# Designing a minibinder against a TetR family transcriptional regulator

Target, a TetR family transcriptional regulator: MTAKRGRPRNMETQNAILAAAYELLLEHGFAAITVEKIAERAQVSKATIYKWWPNKGAVIMDGYMSAMTARLPVPDTGSVFEDVRIHASNMIQFLTSQDGKAITEIIGEGQSDPGLAVEYRTRYIQPRRREAWGIIEKGVTRGELKSDLDIGLCIDMIYGPVFYRMLVTGEPMDPEFVQRLLDSLFAGIKSK

Starting binder: MTEAEALQAYLDDVQEAFELFQIAVKNGKIYLGPDGFDLRIFIADYKQDLKFALEDYQADLAAI

A model of the two together, with the target as the first chain:
């Protein structure tokens, strides 16, 4: 069983582990998963998992992020306003779907588990913020947005209300909410 | 690829296998605790990685 070269073999094994972690997340929710169950599903030893992930939070968050990235490519249409609309709308659609809603449980458990909070911040939140940051920077460079924009605050203003509704109020995030949110934000950040 | 490059790639793979073994043991001790940690499964995984490193080296030589 040595048809594949070492470095591609490691990546293929890592991808199988991430797929298994994500499948188990969808089937059972975060609390029910163990590294042992992930190892069994992926047909590896748990020692194999611990080579790349220190705990279940790490591997599950990388699995979740991998699945989201595969479905939600970062838009680059040439318009910051269109790209933000697509990026935010796709995130909301994913977060409210069966495929994405488990993130609510993970964030909730992370409020009393600092180790888990570190994992979802570094593996999910920070990469998502970097995507949004890149979109906004292009808009500044192209002259679509104010040159003195606080990009981090802008990102918080786009996604903060989404997480507030999702985690706190339970209010719906239908297309009309998304449209009004972005219209308000864009009125404040357009260069013209 | 030269034979010298294939040998160096093999030696790098062996070093990486040992480094990953050390990381895995550390992670396993922390997160499985004394009752859940079994060094034998980590050693078995390490041996398999060394086997793969050797097989990859042999494949590299055969492709020259």

All structures and binding outcomes here are computed, not measured.

## 1. Leu32Trp + Asp45Thr

Problem: What is the expected effect of these swaps on binding?

Solution: They are expected to diminish it greatly, and no reliable pose emerges. In the starting binder, Leu32 rests against target Lys46 and Tyr50, while Asp45 touches target Ala47, hydrogen-bonds to Thr48 and forms a salt bridge with Lys51. Added bulk or lost charge could be responsible.

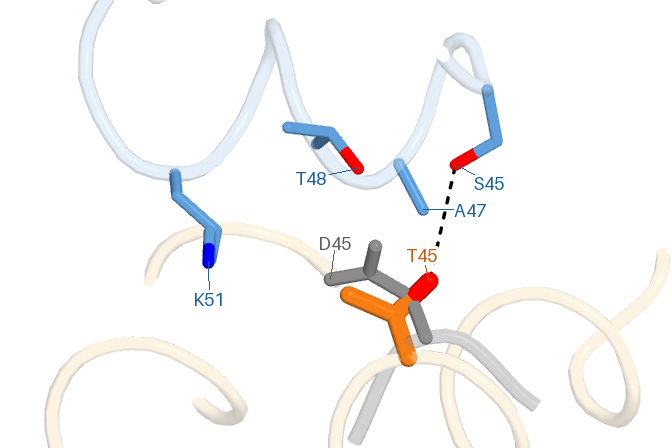
Asp45Thr, old side chain gray and new orange, with target Ser45, Ala47, Thr48 and Lys51 in blue. Throughout, dashed lines are the polar contacts of just the one model drawn; the text goes by what most predictions agree on, which may be fewer bonds.

## 2. Glu16Asp + Ile23Glu

Problem: How do these swaps affect recognition of the target?

Solution: Predicted recognition suffers badly, and the binder's placement becomes uncertain. Both sites are in its first helix, where Glu16 grazes target Asn10 and Ile23 grazes Tyr50 and Lys51. Such light contacts do not explain the loss.

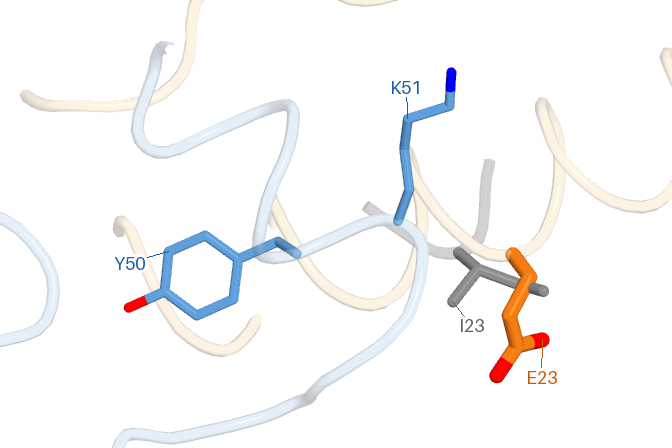
Ile23Glu beside target Tyr50 and Lys51.

## 3. Ala24Trp + Glu55Asn

Problem: Is the effect on affinity positive, negative or null?

Solution: Strongly negative, the prediction says, with no dependable pose. Binder Ala24 nestles against target Tyr50 and Lys51, whereas Glu55 has no lasting contact. Crowding by tryptophan is plausible, though this pair cannot establish it.

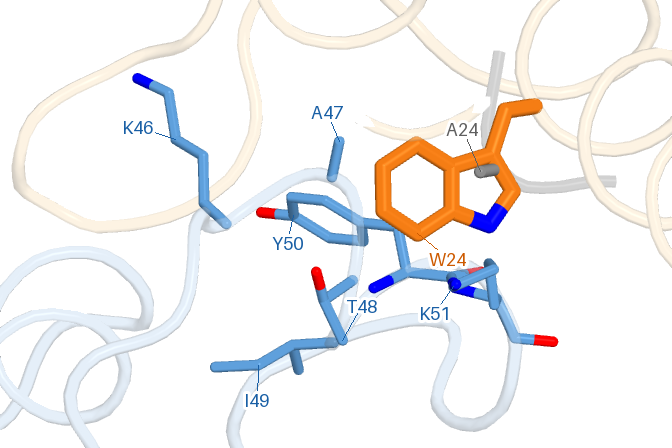
Ala24Trp overlaid on the earlier pose, near target Tyr50 and Lys51.

## 4. Asp49Glu

Problem: What would you expect if the binder carried this swap?

Solution: Expect weaker binding, probably. Residue 49, in the binder's second helix, keeps its salt bridge with target Lys51. Elsewhere, binder Leu20 gains contact with target Trp52, and Leu32 leaves target Lys46. With charge unchanged, the longer side chain may nudge the fit. The starting design remains the running best.

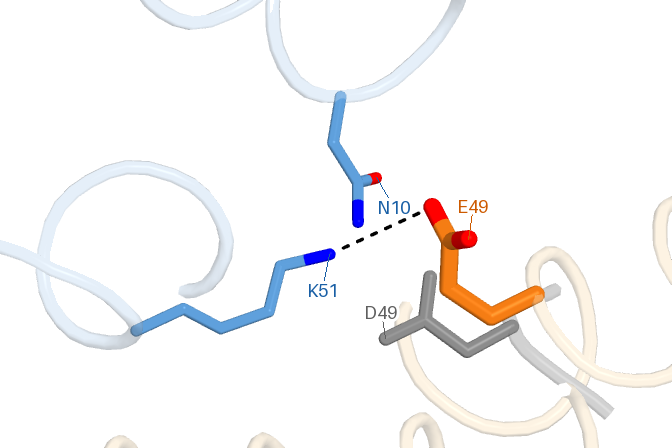
Asp49Glu with target Asn10 and Lys51.

## 5. Asp45Lys + Phe52Tyr

Problem: What should these swaps do to binding?

Solution: They are expected to weaken it sharply, leaving the pose unresolved. Binder Lys45 puts a positive charge where aspartate paired with target Lys51, so repulsion is a reasonable suspect. Binder Phe52, which lies against target Arg9, changes too, so the blame cannot be assigned.

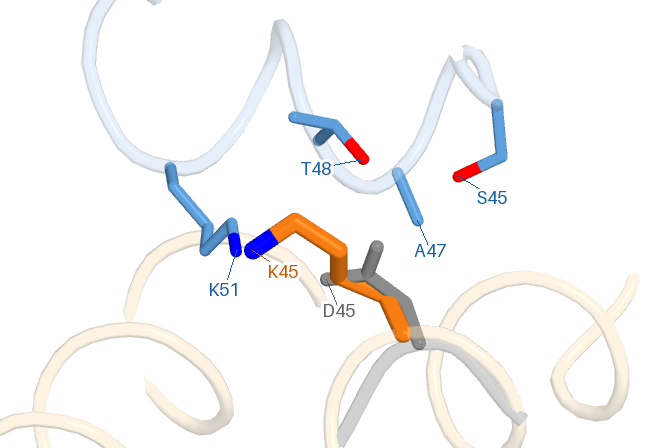
Asp45Lys overlaid on the earlier pose, near target Thr48 and Lys51.

## 6. Leu20Gln + Ile23Leu

Problem: How well does the binder recognise the target after these swaps?

Solution: Far less well in the model, which finds no convincing arrangement. Binder Leu20 leans on target Lys51, with Ile23 at the fringe. Lysine has a greasy stem that polar glutamine may cover poorly, although either swap could matter.

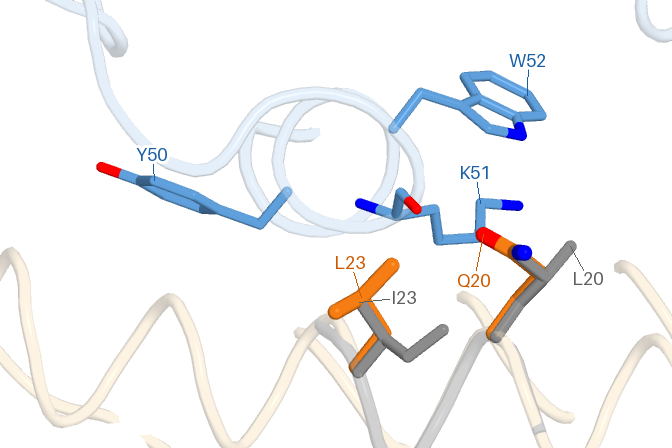
Leu20Gln + Ile23Leu overlaid on the earlier pose, near target Tyr50, Lys51 and Trp52.

## 7. Asn27Tyr + Asp56Asn

Problem: Does affinity rise, fall or hold?

Solution: Predicted affinity falls steeply, and the docking is unreliable. Binder Asn27 hydrogen-bonds to the backbone of target Tyr50 and touches Pro54. Binder Asp56 contacts target Arg5, hydrogen-bonds to the Gly6 backbone and pairs with Arg9. Tyrosine lacks the amide and asparagine lacks the charge, so both are suspects.

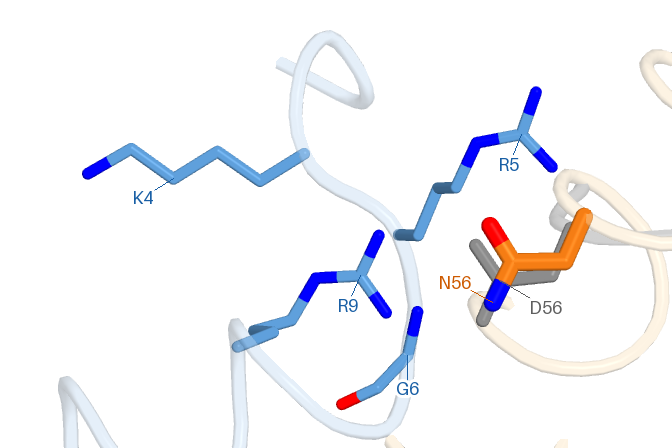
Asp56Asn overlaid on the earlier pose, near target Arg5, Gly6 and Arg9.

## 8. Ile23Gln + Ala24Trp

Problem: What would you expect from this pair against the target?

Solution: Expect much weaker binding, with no trustworthy pose. Both binder positions face target Tyr50 and Lys51. Trp24 has now fared poorly with different partners, suggesting limited room without isolating the cause.

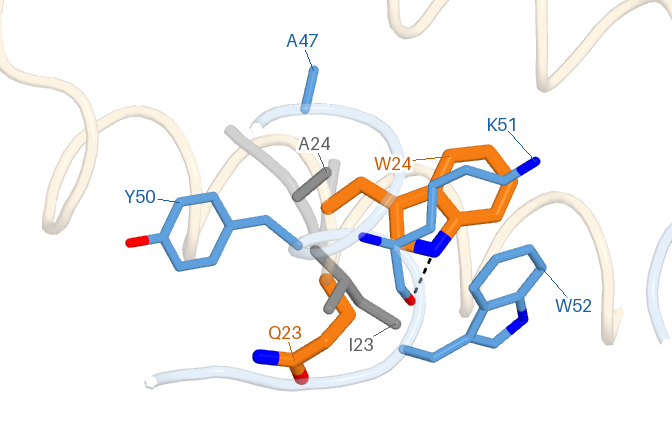
Ile23Gln + Ala24Trp beside target Tyr50, Lys51 and Trp52.

## 9. Tyr31Trp + Asp49Gly

Problem: What is the likely effect on binding?

Solution: Binding is expected to drop greatly, and the model cannot settle on a complex. Binder Tyr31, lying against target Tyr50 and Asn55, becomes bulkier. Gly49 gives up the salt bridge to target Lys51 and may loosen the helix. Their effects cannot be separated.

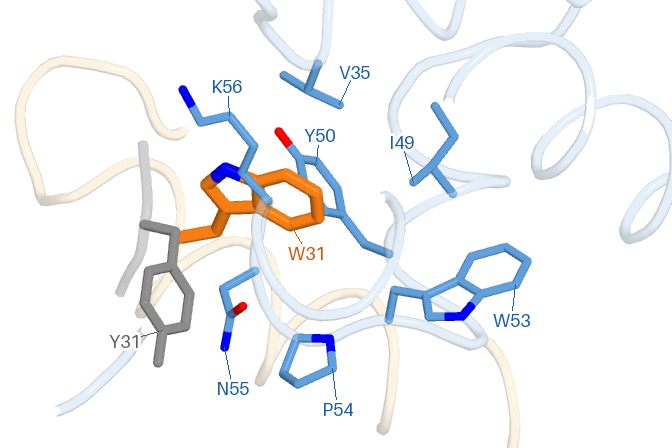
Tyr31Trp near target Tyr50, Pro54 and Asn55.

## 10. Ile30Asn + Glu55Asp

Problem: What happens to recognition with these swaps?

Solution: Predicted recognition improves, and this design becomes the running best. Neither position steadily touches the target, before or after. Elsewhere, binder Glu16 gains a hydrogen bond to target Asn10 and Ile23 settles against Lys51, while binder Leu32 loses contact with Lys46. The benefit may be indirect, and neither swap alone can claim it.

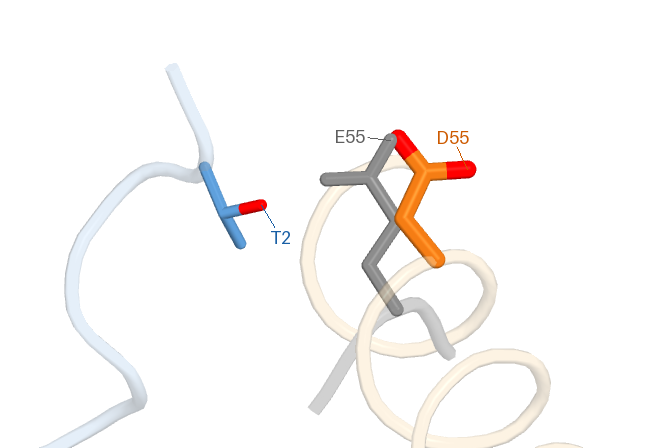
Glu55Asp with target Thr2.

## 11. Tyr31Asp

Problem: Is this swap's effect on affinity positive, negative or null?

Solution: Positive, by prediction, so it joins Asn30 and Asp55 in the running best. Binder Asp31 still contacts target Tyr50 and Asn55, and adds a hydrogen bond to Tyr50. A carboxylate suits a tyrosine hydroxyl, which may explain the gain even though the new contacts of binder Glu16 and Ile23 fade.

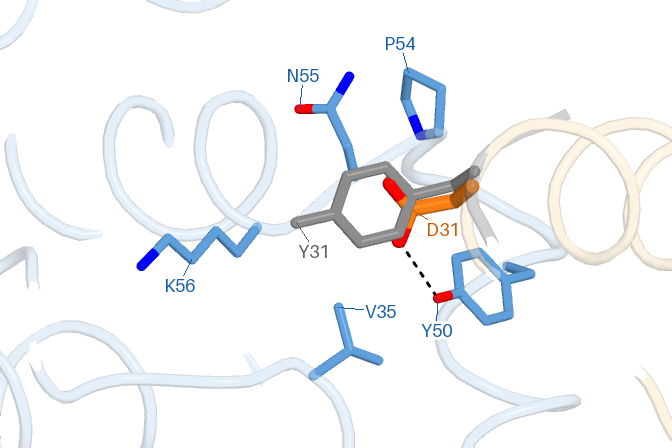
Tyr31Asp near target Tyr50, Pro54 and Asn55.

## 12. Phe52Trp

Problem: What would you expect if this swap were applied?

Solution: Expect roughly unchanged binding. Either binder ring lies against target Arg9, as aromatic faces often do with arginine, and the larger one apparently adds little. The running best keeps Phe52.

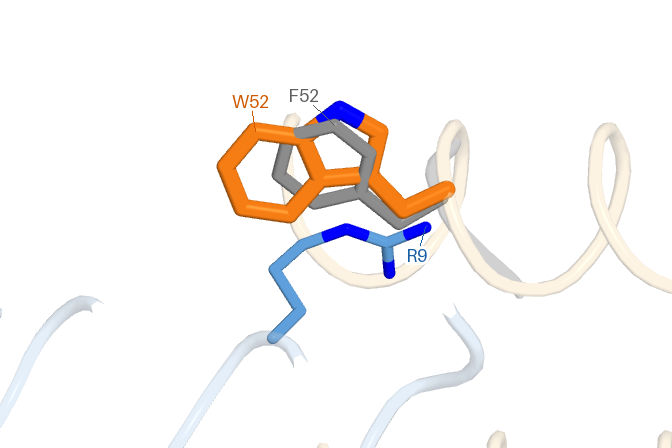
Phe52Trp beside target Arg9.

## 13. Ile23Phe

Problem: What is this swap expected to do to binding?

Solution: It is expected to diminish binding severely, with no credible pose. Binder Ile23 only brushes target Tyr50 and Lys51, so its contacts explain little. A rigid ring may not fit this edge of the interface.

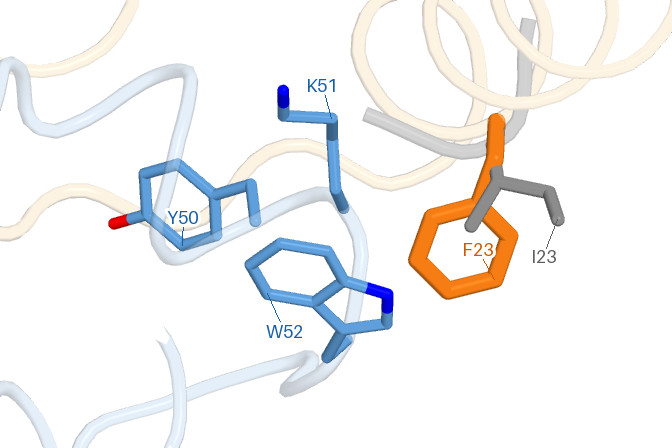
Ile23Phe overlaid on the earlier pose, near target Tyr50, Lys51 and Trp52.

## 14. Gly28Ala

Problem: How does this swap affect recognition?

Solution: Modelled recognition looks essentially the same. The binder's added methyl turns a glancing touch on target Tyr50 into packing, while binder Asp56 loses its hydrogen bond to the target Gly6 backbone. These changes may cancel, and Gly28 stays.

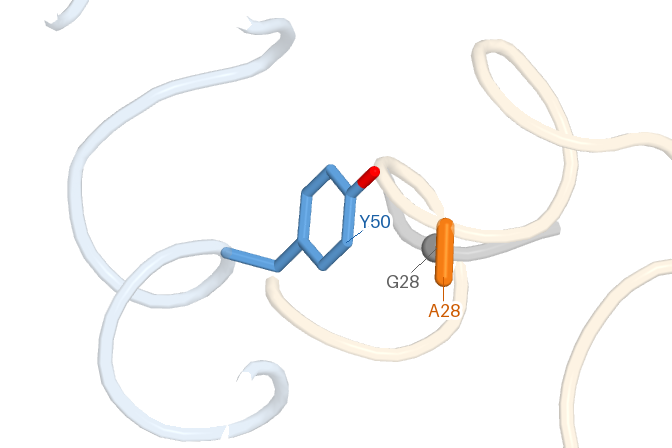
Gly28Ala beside target Tyr50.

## 15. Ala24Glu

Problem: Which way does affinity move, if at all?

Solution: Sharply down in the prediction, and the pose becomes doubtful. Glutamate might seem a good partner for target Lys51, but binder Ala24 sits against both that residue and Tyr50. Together with the tryptophan designs, this suggests a space that only a small side chain fits.

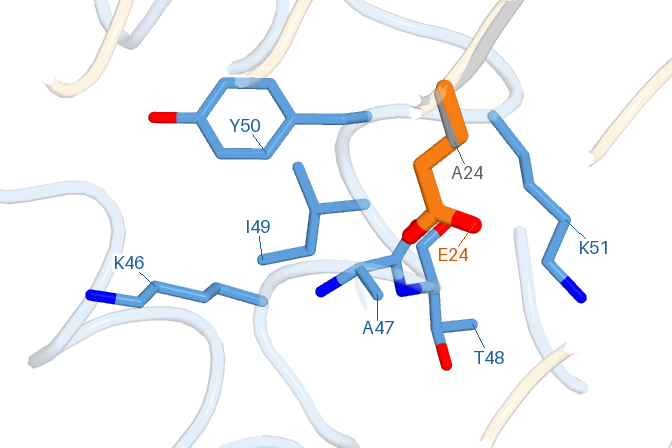
Ala24Glu overlaid on the earlier pose, near target Tyr50 and Lys51.

## 16. Asp31Tyr + Phe52Tyr

Problem: What would you expect from these swaps together?

Solution: Weaker binding is likely, so neither is kept. Binder Tyr31 retains contact with target Tyr50 and Asn55 but lacks the hydrogen bond, while binder Tyr52 still meets target Arg9. Design 11 points to the reversal at position 31, though Tyr52 may contribute.

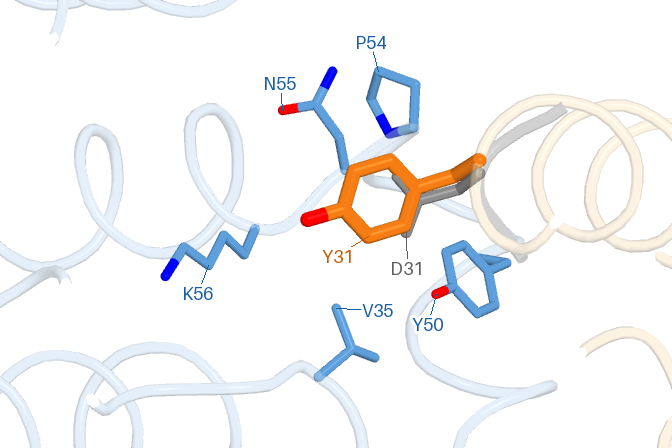
Asp31Tyr near target Tyr50, Pro54 and Asn55.

## 17. Phe42Met + Asp45Asn

Problem: What effect on binding is expected here?

Solution: A large loss is expected. Binder Phe42 contacts target Ala47 and Tyr50, but methionine reaches only Ala47. Binder Asn45 keeps the Ala47 and Thr48 contacts, yet trades the Lys51 salt bridge for a hydrogen bond. Binder Asp31 also leaves target Asn55, while Ile23 gains Lys51. Either the missing ring or the missing charge could be costly.

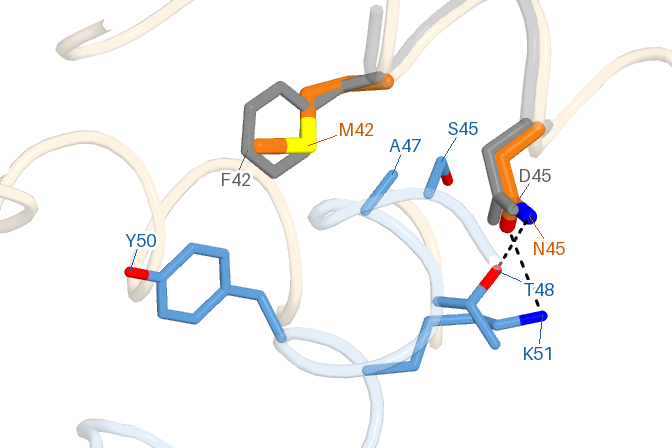
Phe42Met + Asp45Asn near target Ala47, Thr48, Tyr50 and Lys51.

## 18. Phe42Leu

Problem: What does this swap do to recognition?

Solution: Predicted recognition suffers greatly. Like methionine, binder Leu42 touches target Ala47 but misses Tyr50. New contacts from binder Asp13, Glu16 and Ile23, to target Arg5, Asn10 and Lys51 respectively, do not compensate. Since this swap stands alone, it suggests that the ring's contact with Tyr50 matters.

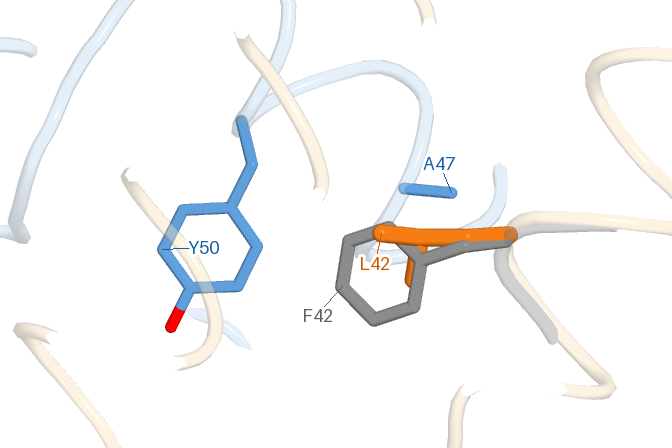
Phe42Leu beside target Ala47 and Tyr50.

## What this target wants

The overall best is design 11, carrying Ile30Asn + Tyr31Asp + Glu55Asp. It is predicted to bind far better than the start, with a confidently modelled interface.

Final binder: MTEAEALQAYLDDVQEAFELFQIAVKNGKNDLGPDGFDLRIFIADYKQDLKFALDDYQADLAAI

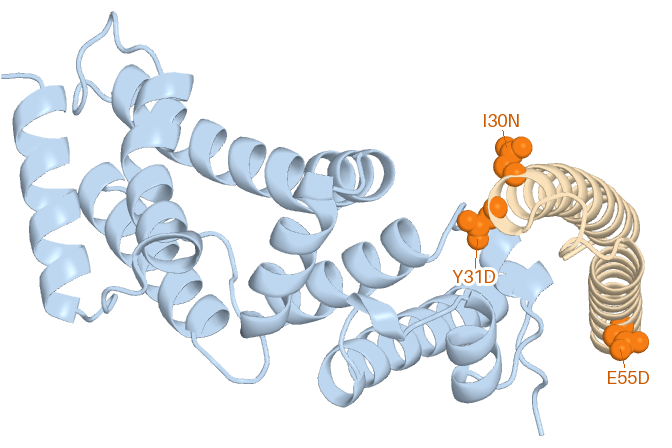
The final complex, target pale blue and binder pale orange, with side chains that differ from the start as orange spheres.

The predictions favor surrounding target Tyr50 with a small binder residue at 24, an aromatic ring at 42 and a hydrogen-bonding aspartate at 31. Binder Asn27 bonds to that tyrosine's backbone and Leu32 adds packing, though neither was changed alone.

The target's basic residues appear to want acidic partners. Its Lys51 pairs with binder Asp45 and Asp49, with Leu20 alongside. Its Arg5, Arg7 and Arg9 pair with binder Asp60, Glu16 and Asp56 respectively, and Arg9 accepts either phenylalanine or tryptophan at binder position 52. Asn30 and Asp55 are favored as a pair, for unclear reasons.

The predictions argue against enlarging Ala24, putting a ring at 23, removing the ring at 42 or lengthening Asp49. Every design that removed the charge at 45, 49 or 56 also fared poorly, though always alongside another swap.